# Side-chain replacements in a minibinder against a DUF2384 protein

The target is a DUF2384 domain-containing protein from Gammaproteobacteria: MNIGTVYKPKAPVRMSVSLLATLSLPTQPVDAHMRILAGFSSDIVARLSSEIKIDEMTICQWVGISRATYHRKIKDDKKVFSVEHSGKFYMFVKVLDTAIQLFNGDVSAVIQWLQSPARALGGERPLQMLSTPTGVEAVIDLIGQIEHGVIS

The starting binder has 76 residues: MSEKALRELIAYYNRQLKAEGIGISVEFEVLGEGFKYVVVELPDGAYYEVPASIATEKRMKRVMDNAVALWRRKNQ

Predicted starting complex, target first:
Amino acid sequence: MNIGTVYKPKAPVRMSVSLLATLSLPTQPVDAHMRILAGFSSDIVARLSSEIKIDEMTICQWVGISRATYHRKIKDDKKVFSVEHSGKFYMFVKVLDTAIQLFNGDVSAVIQWLQSPARALGGERPLQMLSTPTGVEAVIDLIGQIEHGVIS
Amino acid sequence: MSEKALRELIAYYNRQLKAEGIGISVEFEVLGEGFKYVVVELPDGAYYEVPASIATEKRMKRVMDNAVALWRRKNQ
């Protein structure tokens, strides 16, 4: 994933409740697996966009959904995203949810952090790490390390 | 905590570390497009990296206690 431009929110965005709960997405891995296999509704990207105040096409870019694919899916409200795209979307929201808790609900700070190099990631940006399952695991582990004051 | 208060806390920790002869450094760093971190680094390159926006007195105390404990174990 090529992230050449840092997105800066115009106004602070804060959340007082879980992002996963707000989107009616499960927290338990078995439940998440089943929901991903069923495929997320075509409106899930717009719902996330509304919550974090990031435009839909930027979210698609971050999760790896092409513009053409997205437009095909949203034209028919009975269509769902593929298992692959649903899985990538879920993991992105999981990372967001976990980071938002670390940042005490400060969504704007999380979006900035995701786009900033982290020494613990070998200078990679957390957002770039999300292109692979092991990268997602590394980012979630990093959030935990920061939360608990553990050496990197 | 304000950036001014955080810089004052960093200066306090560096003074205490120097006074005790503990070879840990605490630095305020800006990376990428201006994202701010506090970096606590041991002489062997082990480190803690905390986003400045969540670097509260409580979190920094926990990080510093862990860093000092680790430094002492490595220097026994």

The target's site combines helical residues, including Leu102, Phe103, Trp113 and Ile146, with two loop stretches, Ser116 to Ala120 and Gly149 to Ser152. The binder meets it mainly through strands 2 and 3 and helix 2.

All structures and effects here are computed rather than measured, with each outcome resting on a score for the predicted interface. Every step modifies the best design so far, called the reference.

## Step 1: Y48F

Binder Tyr48, on strand 3, lies against target Gly149, Val150 and Ile151. With phenylalanine there, the design ranks about the same. The ring keeps those contacts, suggesting that the hydroxyl adds little. The start remains the reference.

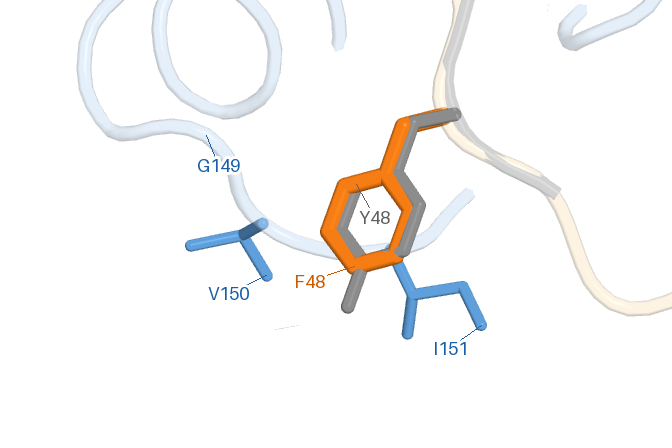
Y48F beside target Gly149, Val150 and Ile151, with the old side chain gray, the new one orange and target residues blue. These views use one predicted model apiece and draw its polar contacts as dashes; the text follows the consensus of the predictions, so the two can differ.

## Step 2: V39I + E49K

Binder Val39, on strand 2, grazes target Arg119, while Glu49, on strand 3, rests against that arginine and hydrogen-bonds to its backbone. The pair ranks far worse and is dropped. No reliable binding pose emerges. Lysine may be repelled by Arg119, but the two replacements cannot be separated.

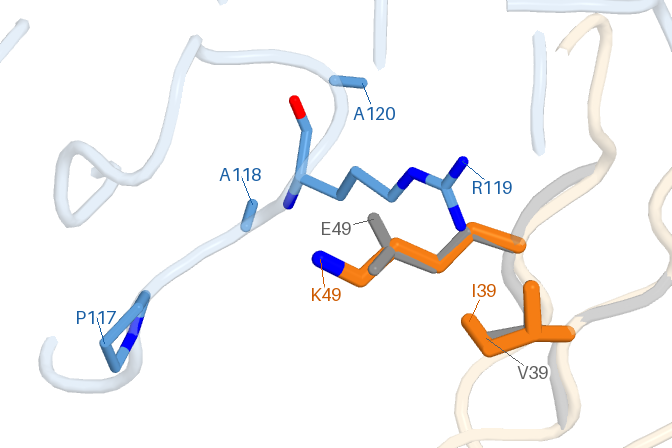
V39I + E49K laid onto the reference pose, near target Pro117 to Ala120.

## Step 3: Y37F + E49I

Binder Tyr37, on strand 2, hydrogen-bonds to the target backbone at Pro117, as Glu49 does at Arg119. Replacing both is expected to reduce affinity greatly, so the reference stands. The binder's placement becomes uncertain. Neither new side chain can hydrogen-bond, which plausibly loosens the hold on this loop.

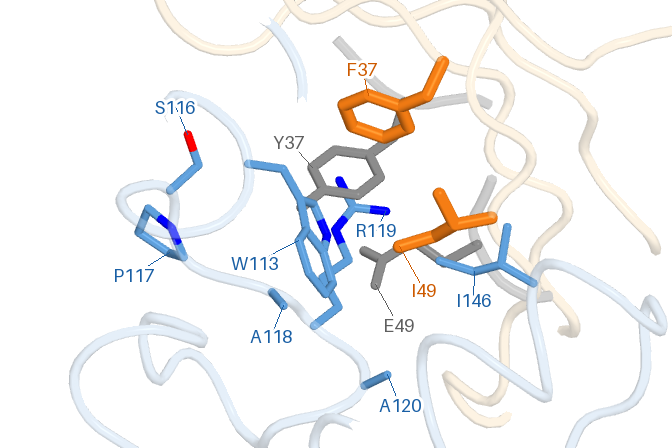
Y37F + E49I with target Trp113, Pro117 and Arg119.

## Step 4: E49Q

Here binder Glu49, the partner of target Arg119, changes alone. The ranking is essentially unchanged, and glutamate stays. Gln49 preserves the packing and hydrogen bond, and binder Glu29 gains a salt bridge to Arg119. A negative charge at position 49 therefore seems dispensable.

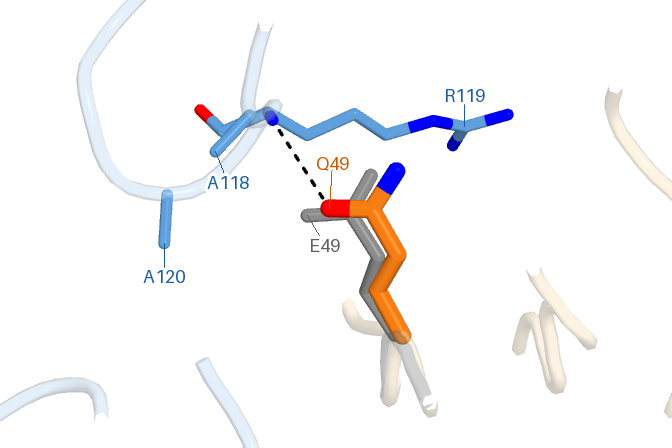
E49Q beside target Ala118, Arg119 and Ala120.

## Step 5: G45Y + N66H

Binder Gly45, on strand 3, hardly reaches target Arg119, and Asn66, on helix 2, hydrogen-bonds to the backbone of target Gly149. The variant roughly ties with the reference and is not kept.

His66 retains that bond and adds contact with target Val150, while Tyr45 finds no lasting partner. The Arg119 salt bridge passes from binder Glu41 to Glu29, and binder Ala46 and Tyr47 lose contacts. Gains and losses may cancel.

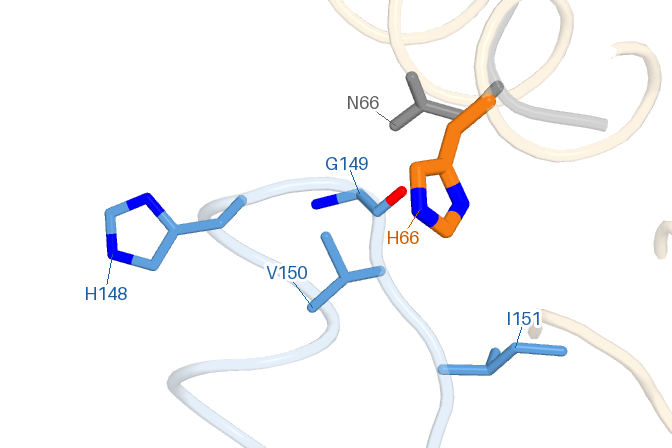
N66H alongside target His148 to Ile151.

## Step 6: E49A + I54R

Binder Glu49 holds target Arg119, and the binder's loop residue Ile54 covers target Leu102 and Phe103. By the score this variant is far inferior, and it is discarded. The model cannot place it confidently. Alanine removes a hydrogen-bonding group and arginine brings charge to a hydrophobic patch, so either could be responsible.

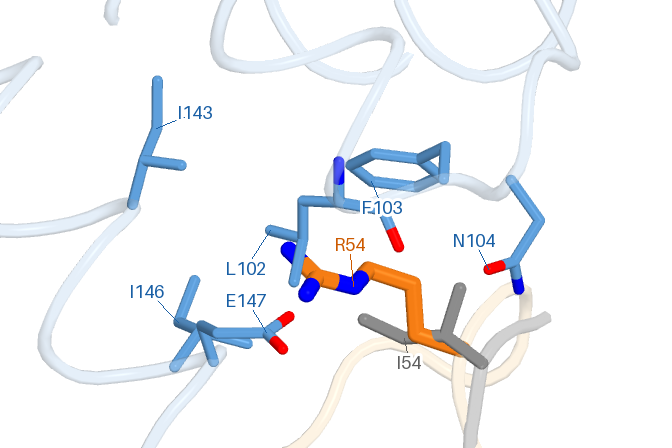
I54R superimposed on the reference pose, near target Leu102, Phe103 and Ile146.

## Step 7: F35L

On binder strand 2, Phe35 nestles among target Phe103, Gln112, Trp113 and Ser116. Leucine ranks far worse, so phenylalanine stays. Leu35 reaches only Gln112 and Trp113, and binder Glu33 loses target Val6. The broad aromatic ring is probably needed to span this surface.

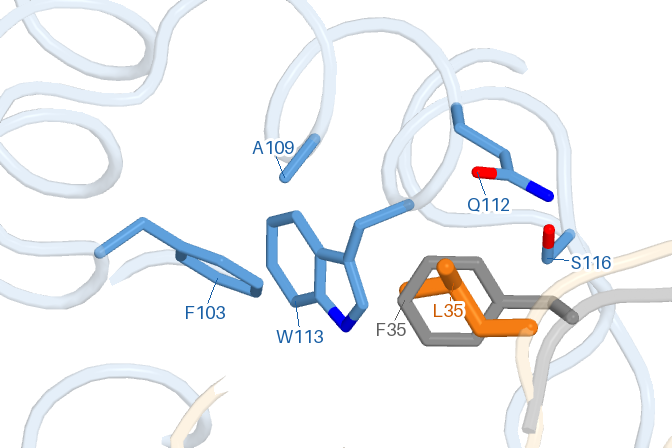
F35L among target Phe103, Ala109, Gln112, Trp113 and Ser116.

## Step 8: P51F

Binder Pro51, on strand 3, sits against target Phe103 and Ile146. A large reduction in affinity is predicted, and the replacement is rejected. With no dependable pose, the cause is uncertain: phenylalanine may be too bulky, or proline's rigidity may shape the strand.

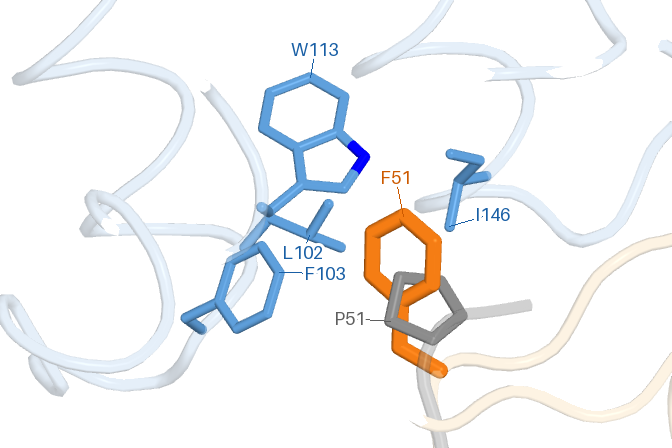
P51F with target Leu102, Phe103, Trp113 and Ile146.

## Step 9: Y48W + S53V

Binder Tyr48 lines target Gly149 to Ile151, while Ser53, in a binder loop, just brushes target Phe103 and Ala109. Together the replacements rank better, and the variant becomes the reference.

Trp48 keeps the packing and adds a hydrogen bond to the Gly149 backbone. Val53 sets a nonpolar side chain against Phe103. Either or both could account for the gain.

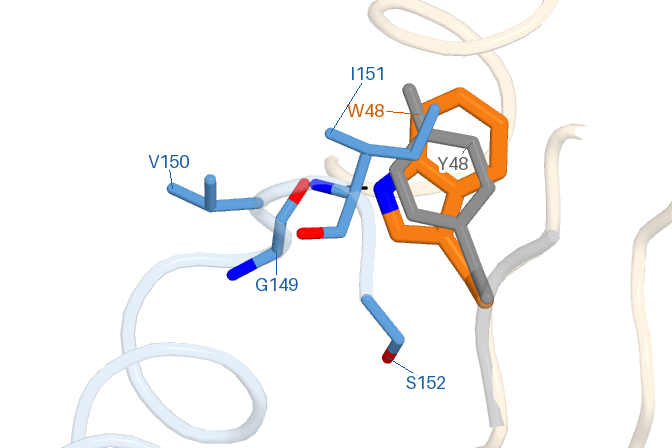
Y48W alongside target Gly149 to Ser152.

## Step 10: E33Q + E49L

The binder's loop residue Glu33 touches target Val6, and Glu49 still bonds to the backbone of target Arg119. This combination is inferior by the score and is set aside.

Gln33 contacts target Gln115 and Ser116, and its backbone bonds to Gln112. Leu49 loses Arg119 and only skims target Ile146. That loss is the likelier cause, given the other variants at position 49, though it is not isolated.

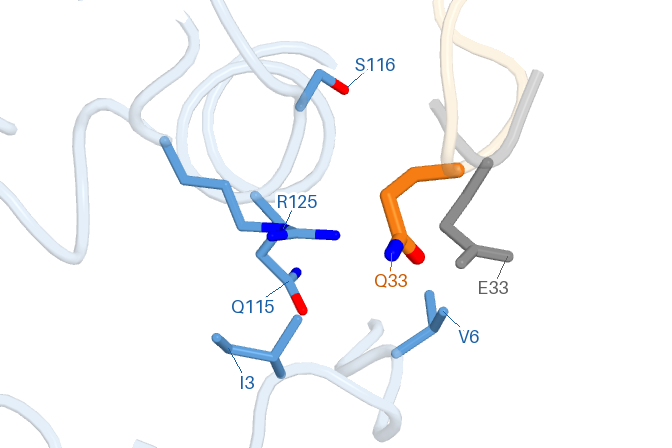
E33Q near target Val6, Gln115 and Ser116.

## Step 11: Y47H

Binder Tyr47, on strand 3, contacts target Arg119 and Ser152, bonds to the Ala120 backbone, and pairs backbone to backbone with Ser152. Histidine is expected to enhance affinity and is carried forward.

His47 retains only the Arg119 contact. Binder Glu29 gains a salt bridge to that arginine, while binder Ala46 loses target Ile151. These contacts do not readily explain the improvement.

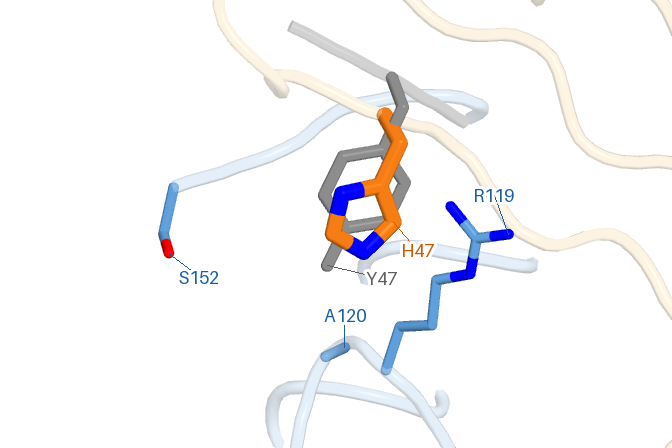
Y47H beside target Arg119, Ala120 and Ser152.

## Step 12: E33N

Binder Glu33, which leans on target Val6, is now replaced alone. The result is superior by the score and takes over as the reference.

Asn33 hydrogen-bonds to target Ser116 and, through its own backbone, to Gln112. A short, neutral amide seems to fit these polar neighbours. Meanwhile, target Arg119 gains contact with binder Val39 and loses its salt bridge to binder Glu41.

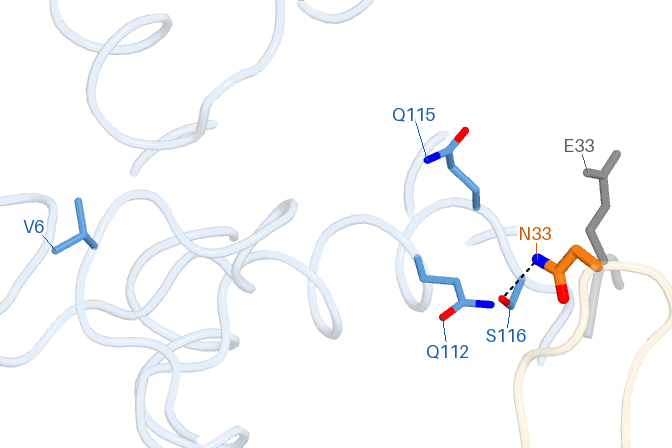
E33N with target Val6, Gln112, Gln115 and Ser116.

## Step 13: E20K + W48L

Binder Glu20, on helix 1, has no stable target contact. Binder Trp48 covers target Gly149 to Ile151 and bonds to the Gly149 backbone. The variant ranks better, and both replacements enter the reference.

Leu48 gives up that bond and Val150 but reaches target Gln145 and Ile146. Binder His47 pairs with the target backbone at Ser152, and binder Asn66 bonds to it at His148. Binder Glu41 regains target Arg119 as Glu29 and Val39 let go, and binder Tyr37 loses a hydrogen bond to target Trp113. Since Lys20 makes no steady contact, leucine's fit is the more plausible explanation, although a charge effect remains possible.

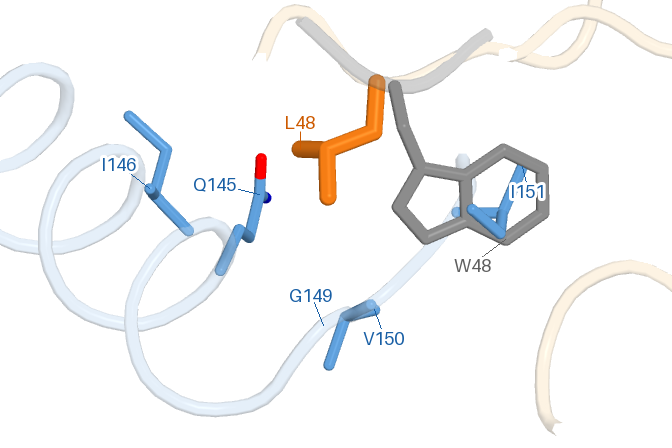
W48L among target Gln145, Ile146 and Gly149 to Ile151.

## Step 14: H47F

Binder His47 rests on target Arg119 and shares a backbone hydrogen bond with Ser152. Predicted affinity hardly moves, so histidine remains. Phe47 keeps both interactions and adds target Ala120, while binder Leu31, Asn33 and Phe35 lose some contacts. Either ring apparently serves here.

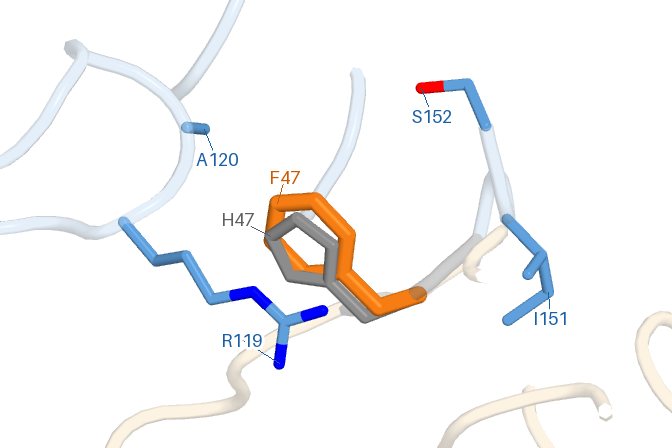
H47F near target Arg119, Ala120, Ile151 and Ser152.

## Step 15: R62T

On binder helix 2, Arg62 lies against target His148. Threonine ranks about level and is not adopted. It scarcely reaches His148, which suggests that this contact contributes little.

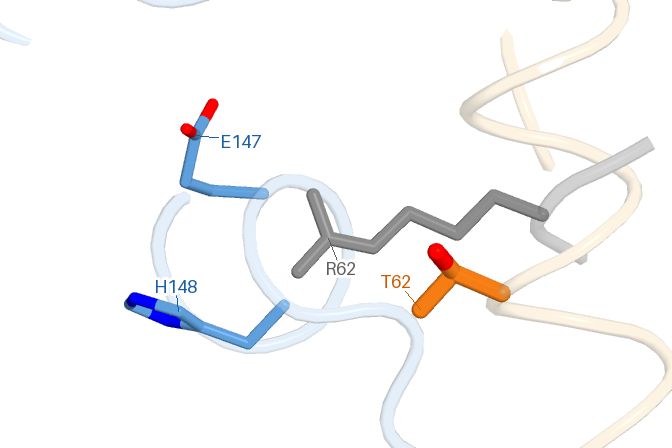
R62T beside target Glu147 and His148.

## Step 16: E41T

Binder Glu41, on strand 2, forms a salt bridge with target Arg119. The score shows no real difference, leaving the reference in place. Thr41 makes only glancing contact, so the bridge looks optional, consistent with its coming and going in earlier steps.

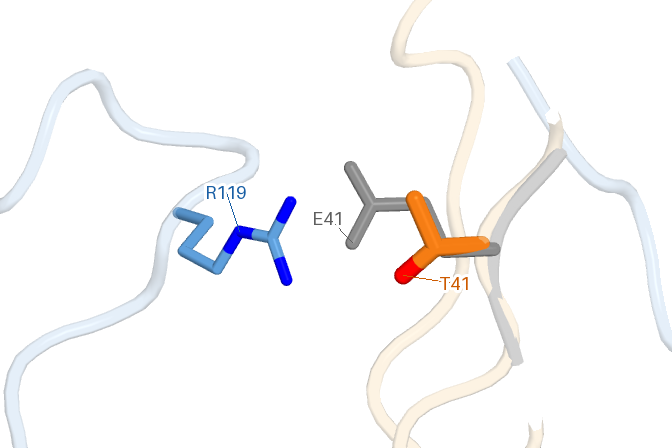
E41T next to target Arg119.

## Step 17: A69E

Binder Ala69, on helix 2, makes no persistent contact with the target. Glutamate ranks much the same and is not retained. It also finds no partner, as expected for a position outside the interface.

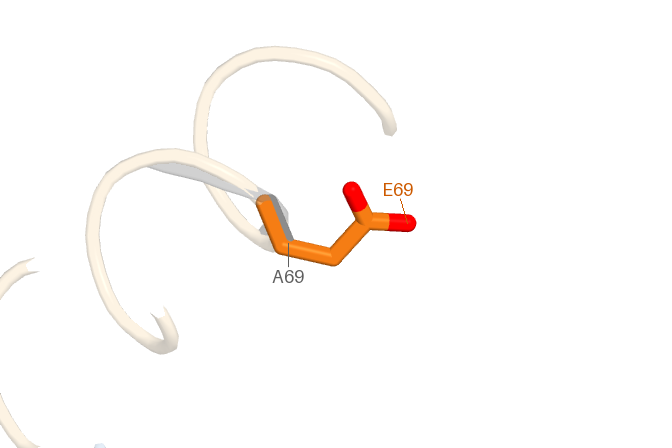
A69E, with no target residue close enough to draw.

## The final design and what the target wants

The best design comes from step 13, carries E20K + E33N + Y47H + Y48L + S53V, and ranks far better than the start: MSEKALRELIAYYNRQLKAKGIGISVEFEVLGNGFKYVVVELPDGAHLEVPAVIATEKRMKRVMDNAVALWRRKNQ

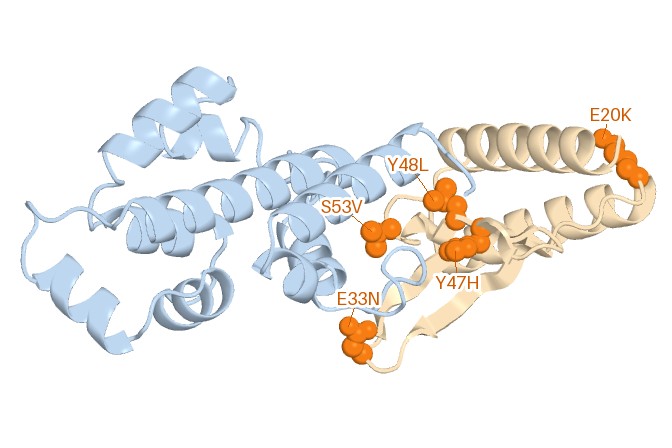
The final complex, with the target pale blue, the binder pale orange and side chains that differ from the start as orange spheres.

The predictions favor a well-fitted hydrophobic surface around target Phe103, Trp113 and Ile146. On the binder, that means aromatic Phe35 and compact Pro51, where the single replacements tried are very costly. Nonpolar Val53, Ile54 and Leu48 also appear suitable, though their evidence comes from paired replacements.

Along the target's Ser116 to Ala120 loop, the predictions favor hydrogen-bonding side chains: asparagine at binder position 33, glutamate or glutamine at 49, and possibly tyrosine at 37. Histidine outranks tyrosine at 47, and phenylalanine does about as well as histidine. Binder positions 41, 62 and 69 tolerate the replacements tried.

The changes to avoid are leucine at 35, a bulky ring at 51 and, less certainly, charge at 54 or a nonpolar or positive side chain at 49.